Interviewer: The site is a helical surface on a DUF465 domain-containing protein from Gammaproteobacteria, where acidic and basic side chains mingle with histidines and a few hydrophobic residues. How can an antibody Fv suit such mixed chemistry?

The target is: MQVIKIARLLGKYLERGRQRGKDELEAIDQLLHRLEGRRDHLQHRLLTEKRACKQKRLKAELKIVEMKLKKGMKRRQAFSKVEHR

The starting design, numbered sequentially along each chain, is: VH: DVQLQESGPSLVKPSQTLSLTCSVTGDSITEDIWSWIRKFPGNRLEYMGYVDYDGNSGYNPSLKSRISITRDTSKNQYYLDLNSVTTEDTATYYCANRNNGYWGQGTLVTVSA VL: DIVLTQSPATLSVTPGNSVSLSCRASQSILFYLHWYQQKSHESPRLLIKFMFRRMSGIPSRFSGSGSGTDFTLSINSVETEDFGMYFCQQSYGVFATFGGGTKLEIK

The predicted pose of the binder on its target:
Amino acid sequence: MQVIKIARLLGKYLERGRQRGKDELEAIDQLLHRLEGRRDHLQHRLLTEKRACKQKRLKAELKIVEMKLKKGMKRRQAFSKVEHR
Amino acid sequence: DVQLQESGPSLVKPSQTLSLTCSVTGDSITEDIWSWIRKFPGNRLEYMGYVDYDGNSGYNPSLKSRISITRDTSKNQYYLDLNSVTTEDTATYYCANRNNGYWGQGTLVTVSA
Amino acid sequence: DIVLTQSPATLSVTPGNSVSLSCRASQSILFYLHWYQQKSHESPRLLIKFMFRRMSGIPSRFSGSGSGTDFTLSINSVETEDFGMYFCQQSYGVFATFGGGTKLEIK
């Protein structure tokens, strides 16, 4: 699944609440998990990629994925505070 | 309800290849990131590597080119191969998923001449 | 390598009291810090993912906080079932590392 599609679905769940409370959290956590996997893959690829053009592309995608993870985690944290009581 | 179970030999001779299997039930192996982790005598944990839901693998450089992690989606299993083992590879080996942080029970592998 | 230093090594507590466990990273790892519990003769269990995200089934008395290099696992009103080892783990780097652990034991 492309990073752009994952990020769009994540934004949709975080804003609109398409499912019941705990089902929404599980869907959000699955999307965050896929972004985490993509991040790990890109980091690993960068260790071995020697072509400057591909390195630049991989770094750009990694930056986007990390930005989406940071944004998604911040908003996910707001749900954790609501769960408390 | 994801369950993970390690299987393989408990004793391996130096210079041989250590091969382990993790059998997964309760979830499809294509829907998570799957790891191998080992715990040495003295309780130090080492992350060995992973295979993701696209089938891409990544390995700890401390293991260099000795390690291979693969999967078989039709059997819902993933595997660890560690080549050229020494007594320093004696450890309890765990498989784990990243989504839930569930670990198998662990299997003690002793490397001894 | 990203080194995680846990303190204290051992923490003695009377059930009902609250405790905090520390994990310090050798460099900033943002929110990429996770907490595991390992009881005697059991496998590790993930308590908190990404600094603050409590896993399903984990009691609300467990919480995580921190930022950058300093991270805390808090247990409010410790119960007898909470005694055991606690490990932090980072996923900021390409390859994870673990802290040395904190043993939580009955006073």
């Amino acid at each position: 699944m492309q990073v752009i599609k994952i990020a769009r679905l994540l934004g949709k769940y975080l804003e609109r609440g398409r499912q019941r409370g705990k089902d929404e959290l599980e869907a959000i956590d699955q999307l965050l998990h896929r972004l985490e996997g993509r991040r790990d893959h890109l980091q690993h690829r960068l260790l071995t990629e020697k072509r400057a053009c591909k390195q630049k592309r991989l770094k750009a995608e990694l930056k986007i994925v990390e930005m989406k993870l940071k944004k998604g985690m911040k908003r996910r944290q707001a749900f954790s505070k609501v769960e408390h009581r | 309800d994801v369950q993970l179970q390690e299987s393989g030999p408990s004793l391996v001779k130096p210079s041989q290849t250590l091969s382990l299997t993790c059998s997964v039930t309760g979830d499809s192996i294509t829907e998570d990131i799957w790891s191998w982790i080992r715990k040495f005598p003295g309780n130090r944990l080492e992350y060995m590597g992973y295979v993701d839901y696209d089938g891409n693998s990544g390995y700890n450089p401390s293991l260099k080119s000795r390690i291979s992690i693969t999967r078989d989606t039709s059997k819902n299993q993933y595997y660890l191969d560690l080549n050229s083992v020494t007594t320093e590879d004696t450890a309890t080996y765990y498989c784990a998923n990243r989504n839930n942080g569930y670990w198998g029970q662990g299997t003690l592998v002793t490397v001894s001449a | 390598d990203i080194v995680l230093t846990q303190s204290p090594a051992t923490l003695s507590v009377t059930p009902g009291n609250s405790v905090s466990l520390s994990c310090r990273a050798s460099q900033s790892i943002l929110f990429y810090l996770h907490w595991y519990q390992q009881k005697s003769h059991e496998s590790p269990r993930l308590l908190i993912k990404f600094m603050f995200r409590r896993m399903s089934g984990i009691p609300s008395r467990f919480s995580g906080s921190g930022s950058g290099t300093d991270f805390t696992l808090s247990i409010n009103s410790v119960e007898t079932e909470d005694f055991g080892m606690y490990f932090c783990q980072q996923s900021y780097g390409v390859f994870a590392t673990f802290g040395g652990g904190t043993k939580l034991e009955i006073k």

Designer: All structures and outcomes here are computed, so they are plausible but unmeasured. At the start, the heavy chain meets target H33 through H41, while the light chain reaches D29, R39, Q43 through L47, and the region around M73. Each mutant is built on the running best and compared with it.

Interviewer: What happens with heavy-chain N to F at position 99 and light-chain V to L at position 94?

Designer: Predicted affinity falls sharply. Originally, heavy-chain N99 rests against target H33, and light-chain V94 against target Q43, H44 and L47. Both replacements are bulkier and might crowd these spots, but the mutant has no reliable placement to inspect.

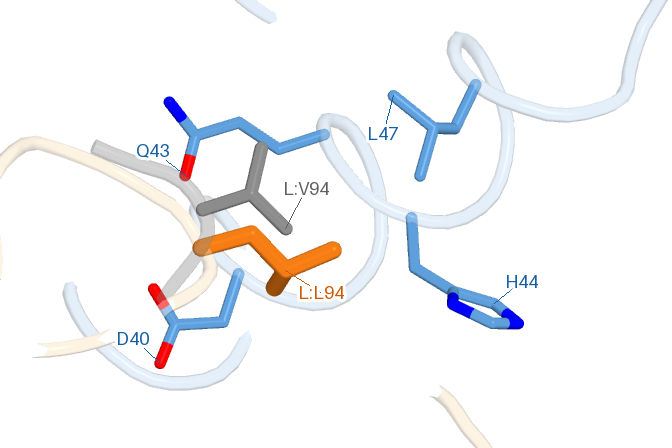
Light-chain V to L at position 94 near target Q43, H44 and L47, with the old side chain gray, the new one orange and target residues blue. Throughout, dashed lines are the polar contacts of just the one model drawn; the text goes by what most predictions agree on, which may be fewer bonds.

Interviewer: And heavy-chain N to R at position 99, with light-chain F to M at position 31?

Designer: Predicted binding is improved, and this becomes the running best. The arginine keeps the contact with target H33, while the methionine stays against target M73 but leaves K70. Light-chain V94 gains a backbone hydrogen bond with target H44. Flexible side chains may settle more easily here, though neither mutation can be credited alone.

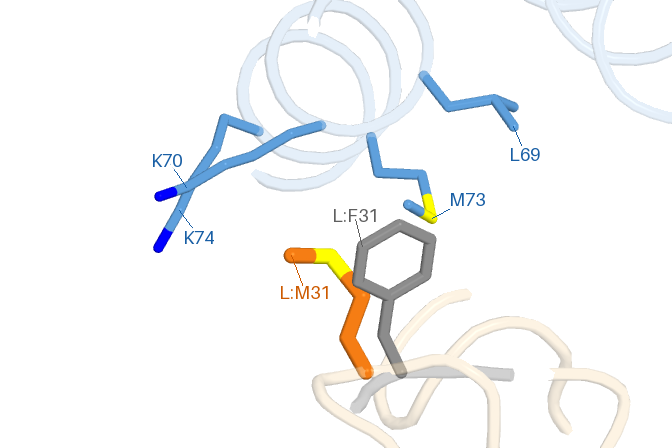
Light-chain F to M at position 31, with target L69, K70, M73 and K74.

Interviewer: Take heavy-chain R to Q at position 99 and light-chain R to L at position 54.

Designer: Predicted binding is essentially unchanged, so neither is kept. Glutamine lies against target H33 as arginine does, suggesting that this contact needs no positive charge. The leucine makes fuller contact with target H84, without evident benefit.

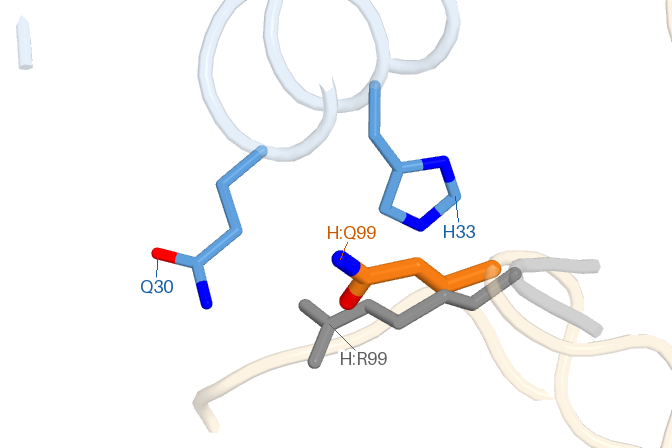
Heavy-chain R to Q at position 99, with target Q30 and H33.

Interviewer: What about heavy-chain I to N at position 33 and Y to N at position 53, plus light-chain Y to R at position 92?

Designer: Predicted affinity is lower. The asparagines give up the packing of heavy-chain I33 on target G37 and of heavy-chain Y53 on target H33 and R34. The arginine preserves backbone hydrogen bonds to target R39 and Q43 but brings positive charge near R39. Lost packing and repulsion could both contribute.

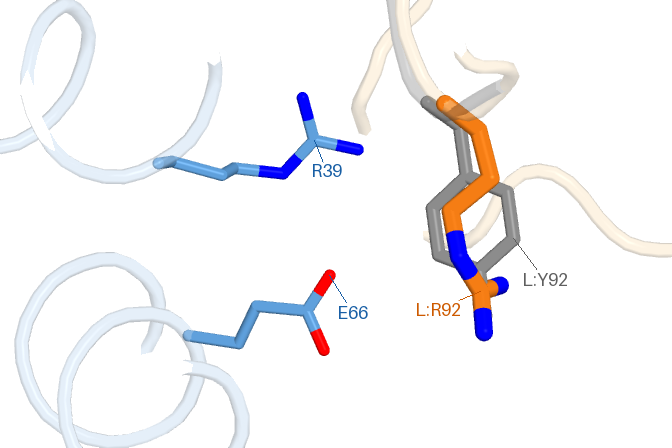
Light-chain Y to R at position 92, with target R39 and E66.

Interviewer: Suppose heavy-chain R to Q at position 99 joins light-chain M to F at position 31 and Y to G at position 92.

Designer: Predicted affinity holds about level, and the running best stays. Glutamine still meets target H33, and phenylalanine covers target L69 and K70 as well as M73. Glycine retains the backbone bond to target R39 but loses that to Q43. The tyrosine ring seems dispensable, plausibly because this position bonds through its backbone.

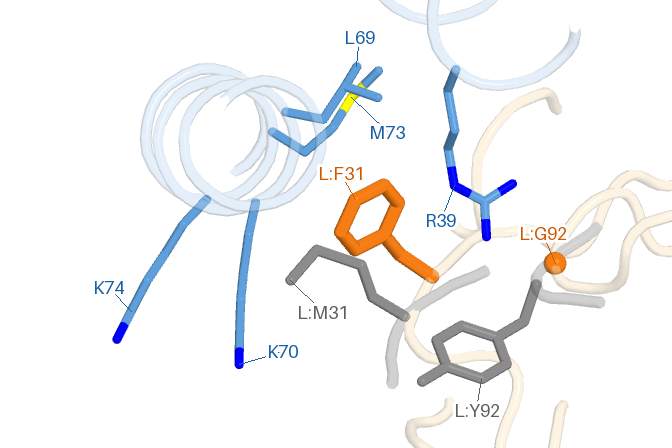
Light-chain M to F at position 31 and Y to G at position 92, with target R39, L69, K70 and M73.

Interviewer: How does heavy-chain Y to T at position 53 fare with light-chain V to Q at position 94?

Designer: Predicted binding is greatly reduced. The mutations replace the ring on target H33 and R34 and the valine beside target Q43, H44 and L47. Polar substitutes may cover these surfaces poorly, but no dependable pose emerges to confirm it.

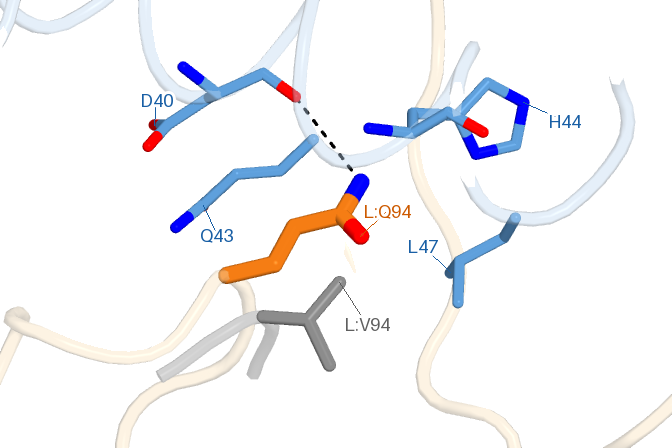
Light-chain V to Q at position 94, with target D40, Q43, H44 and L47.

Interviewer: Consider heavy-chain R to Q at position 98, with light-chain F to L at position 50 and R to G at position 53.

Designer: Predicted binding barely changes, and none is carried forward. The salt bridges from heavy-chain R98 to target D40 and from light-chain R53 to target D29 disappear, while leucine keeps the packing on target E36 and M73. Glycine also removes a positive charge beside target R76. That relief may compensate, as may a shifted pose that sets heavy-chain I33 against target D40 and H44.

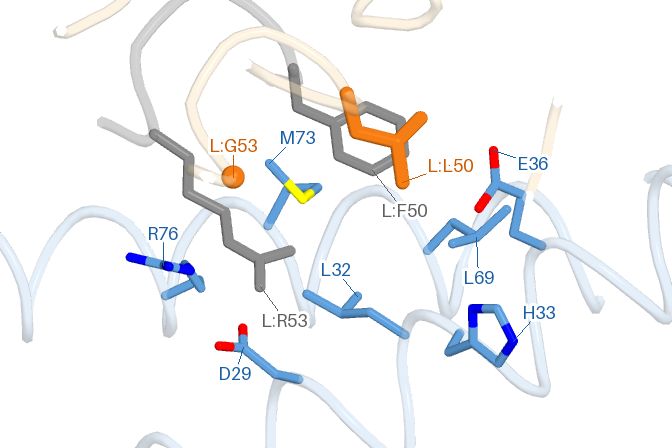
Light-chain F to L at position 50 and R to G at position 53, with target D29, E36, M73 and R76.

Interviewer: What of heavy-chain E to Q at position 31 and light-chain V to L at position 94?

Designer: Predicted affinity falls. Neutral glutamine cannot keep the glutamate's salt bridge to target R34. Leucine still touches target Q43 and L47 but loses the valine's packing and backbone bond with H44, so the longer side chain may fit less well.

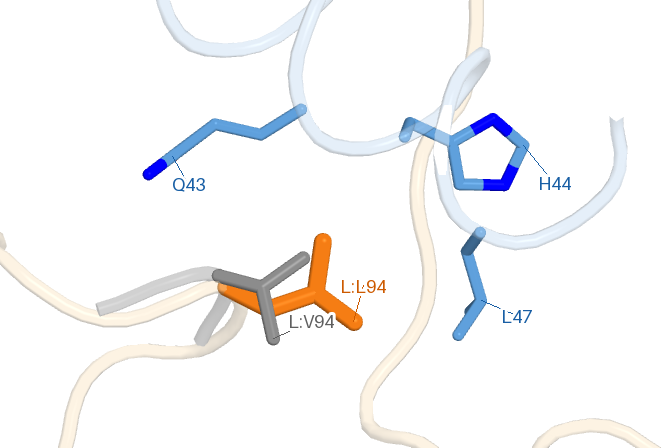
Light-chain V to L at position 94, with target Q43, H44 and L47.

Interviewer: And heavy-chain R to I at position 99, alongside light-chain F to V at position 52?

Designer: This mutant has lower predicted affinity. The new residues keep their respective partners, target H33 and Q77, so the direct contacts explain little. Elsewhere, heavy-chain Y50 and light-chain V94 lose hydrogen bonds with target H44, which may matter more.

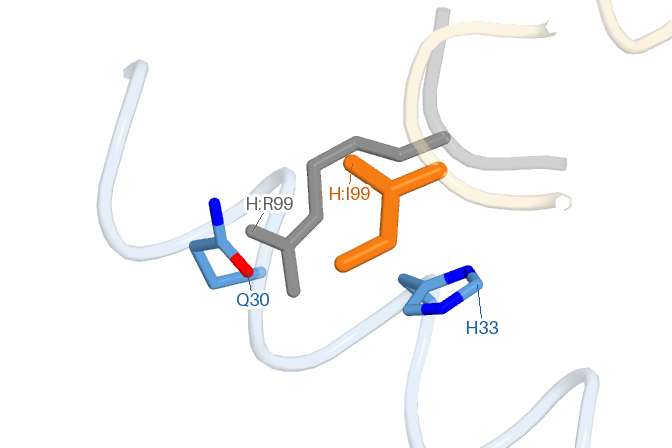
Heavy-chain R to I at position 99, with target Q30 and H33.

Interviewer: What comes of heavy-chain Y to Q at position 53 and R to K at position 98?

Designer: Predicted binding is reduced. Lysine maintains the salt bridge to target D40, but glutamine leaves target H33 and R34 and only grazes G37 and H41. The same hydrogen bonds with target H44 vanish. The missing ring is a plausible cause, though it is not isolated.

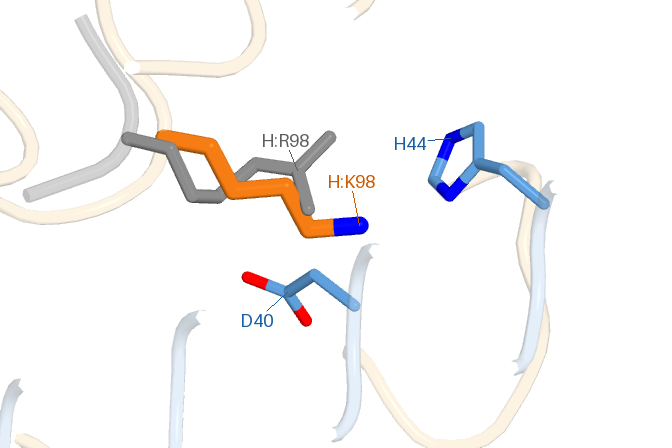
Heavy-chain R to K at position 98 near target D40 and H44, with the old binder overlaid on the new pose.

Interviewer: How about heavy-chain R to H at position 99 and light-chain R to Y at position 53?

Designer: Predicted affinity falls steeply. Histidine stays on target H33 and adds a hydrogen bond to D40. Tyrosine trades the salt bridge with target D29 for a hydrogen bond and rests on M73 and R76, while light-chain V94 loses hold of target H44. Since an earlier mutant tolerates losing that bridge, accommodating the rings may be the greater problem.

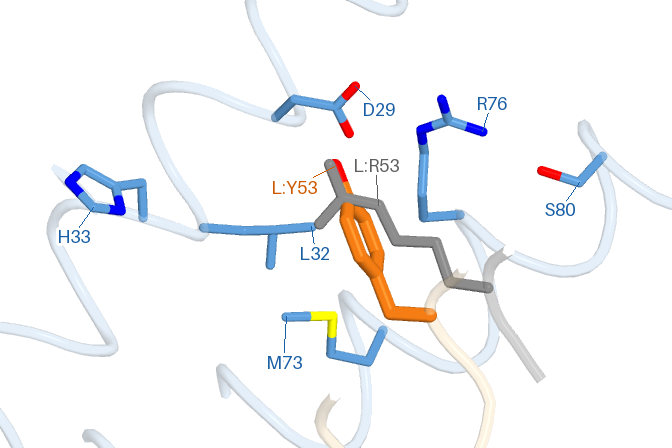
Light-chain R to Y at position 53, with target D29, M73 and R76.

Interviewer: Take light-chain M to A at position 51, S to K at position 91 and Y to K at position 92.

Designer: Predicted affinity rises, making this the running best. Neither methionine nor alanine steadily touches the target. Both lysines keep the backbone bonds to target R39, and light-chain K92 keeps the one to Q43. Heavy-chain Y59 gains a backbone hydrogen bond with target H44 and heavy-chain R98 a hydrogen bond with target H33, although R98 nears the like-charged R39 and heavy-chain Y50 loosens. The gain may therefore be indirect.

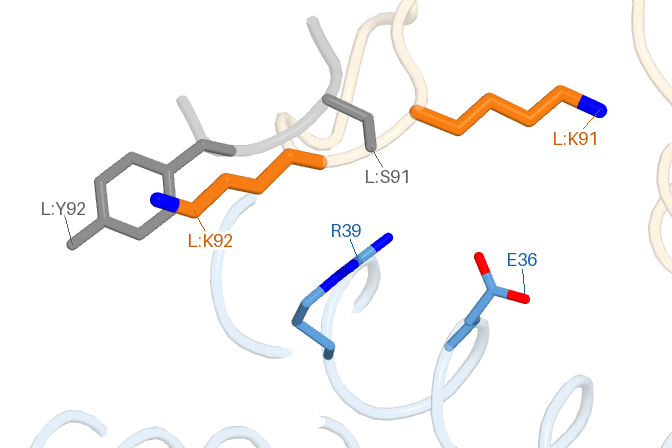
Light-chain S to K at position 91 and Y to K at position 92, with target E36 and R39.

Interviewer: What about heavy-chain Y to E at position 50, Y to F at position 53 and R to V at position 99?

Designer: Predicted affinity is much lower. In the running best, heavy-chain Y53 hydrogen-bonds to target H33 and heavy-chain R99 forms a salt bridge with target E26. Phenylalanine and valine can do neither, and the ring moves to target G37 and H41 as the pose shifts. The glutamate, like the tyrosine it replaces, makes only glancing contact. The lost polar bonds probably contribute.

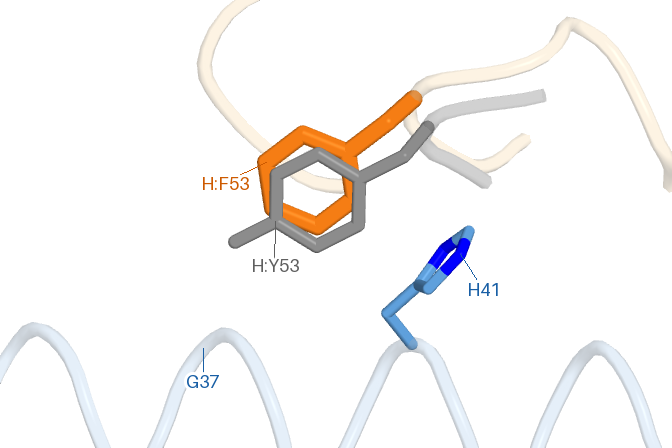
Heavy-chain Y to F at position 53 near target G37 and H41, with the old binder overlaid on the new pose.

Interviewer: And heavy-chain G to P at position 58 and R to Q at position 98, with light-chain F to Y at position 50?

Designer: Predicted binding is reduced. Proline gains packing on target H44 and L47, and tyrosine hydrogen-bonds to target E36. But glutamine forfeits the arginine's bond to target H33 and its salt bridges to E36 and D40, and the pose moves. Arginine has more partners here than in the earlier running best, perhaps making it harder to replace.

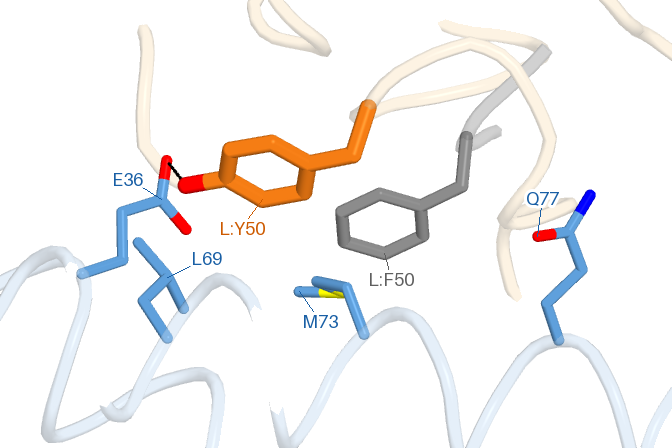
Light-chain F to Y at position 50, with target E36, L69, M73 and Q77.

Interviewer: Suppose heavy-chain D to S at position 52 accompanies light-chain R to E at position 53 and K to I at position 92.

Designer: There is a large fall in predicted affinity, with no trustworthy pose. Beforehand, the aspartate only brushes target H41, the lysine bonds through its backbone to target R39 and Q43, and the arginine pairs with target D29. Glutamate could be repelled by D29, but that remains an inference.

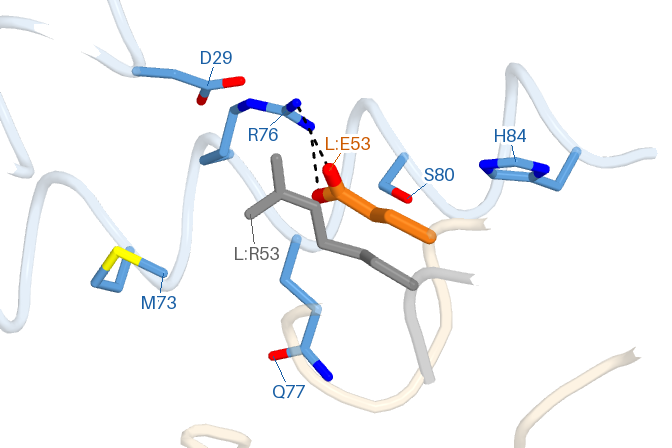
Light-chain R to E at position 53, with target D29, R76 and S80.

Interviewer: What follows from heavy-chain E to S at position 31 and Y to E at position 53, plus light-chain G to T at position 93?

Designer: Predicted affinity is lower. Serine loses the salt bridge to target R34, and the new glutamate bonds to target H41 in place of the tyrosine's contacts with H33 and R34. Threonine, like glycine, scarcely meets target Q43. The pose shifts, possibly because the heavy chain lets go of R34.

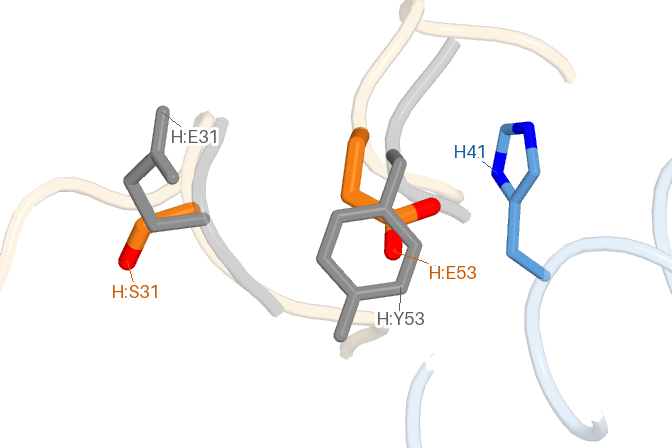
Heavy-chain E to S at position 31 and Y to E at position 53 near target H41, with the old binder overlaid on the new pose.

Interviewer: And heavy-chain Y to N at position 50, with light-chain Y to A at position 32 and G to Y at position 93?

Designer: Predicted binding is sharply reduced. Asparagine gains a hydrogen bond to target D40, but alanine loses the ring's packing on target L69, and the new tyrosine only skims target R39, D40 and Q43. Heavy-chain E31 also loses its bridge to target R34, and heavy-chain R98 its bond to target H33, suggesting a disturbance across the interface.

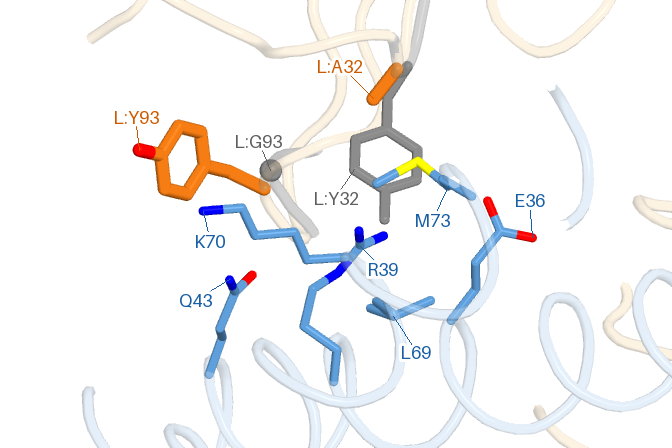
Light-chain Y to A at position 32 and G to Y at position 93, with target R39, Q43 and L69.

Interviewer: Which design comes out best overall?

Designer: The one combining heavy-chain R99 with light-chain M31, A51, K91 and K92. Its predicted affinity is far higher than the start's, and its interface is modelled with confidence.

Its sequence is: VH: DVQLQESGPSLVKPSQTLSLTCSVTGDSITEDIWSWIRKFPGNRLEYMGYVDYDGNSGYNPSLKSRISITRDTSKNQYYLDLNSVTTEDTATYYCANRRNGYWGQGTLVTVSA VL: DIVLTQSPATLSVTPGNSVSLSCRASQSILMYLHWYQQKSHESPRLLIKFAFRRMSGIPSRFSGSGSGTDFTLSINSVETEDFGMYFCQQKKGVFATFGGGTKLEIK

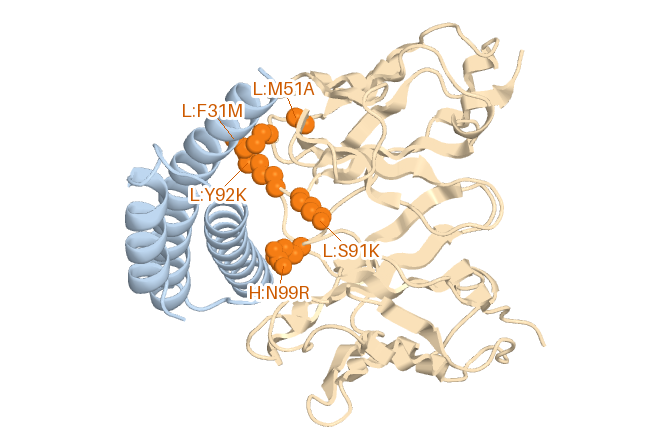
The whole final complex, with the target pale blue, the binder pale orange and side chains that differ from the start as orange spheres.

Interviewer: What does this target want from a binder?

Designer: The predictions favor heavy-chain tyrosine at position 53 against target H33 and R34, with heavy-chain glutamate at 31 pairing with R34. They favor heavy-chain arginine at 98 for target E36 and D40, and a long polar residue at 99 beside H33, where arginine can also reach E26.

On the light chain, they favor compact valine at 94 near target Q43, backbone bonds from 91 and 92 to target R39, and arginine at 53 facing target D29. Hydrophobic or aromatic side chains at light-chain 31, 32, 50 and 52 cover the target from L69 to K81, and light-chain F95 covers target H44 and L47.

They disfavor replacing heavy-chain Y53, enlarging light-chain V94, putting hydrophobic residues or rings at heavy-chain 99, and putting glutamate or tyrosine at light-chain 53. Because the mutations all come in combinations, each single-position preference remains an inference.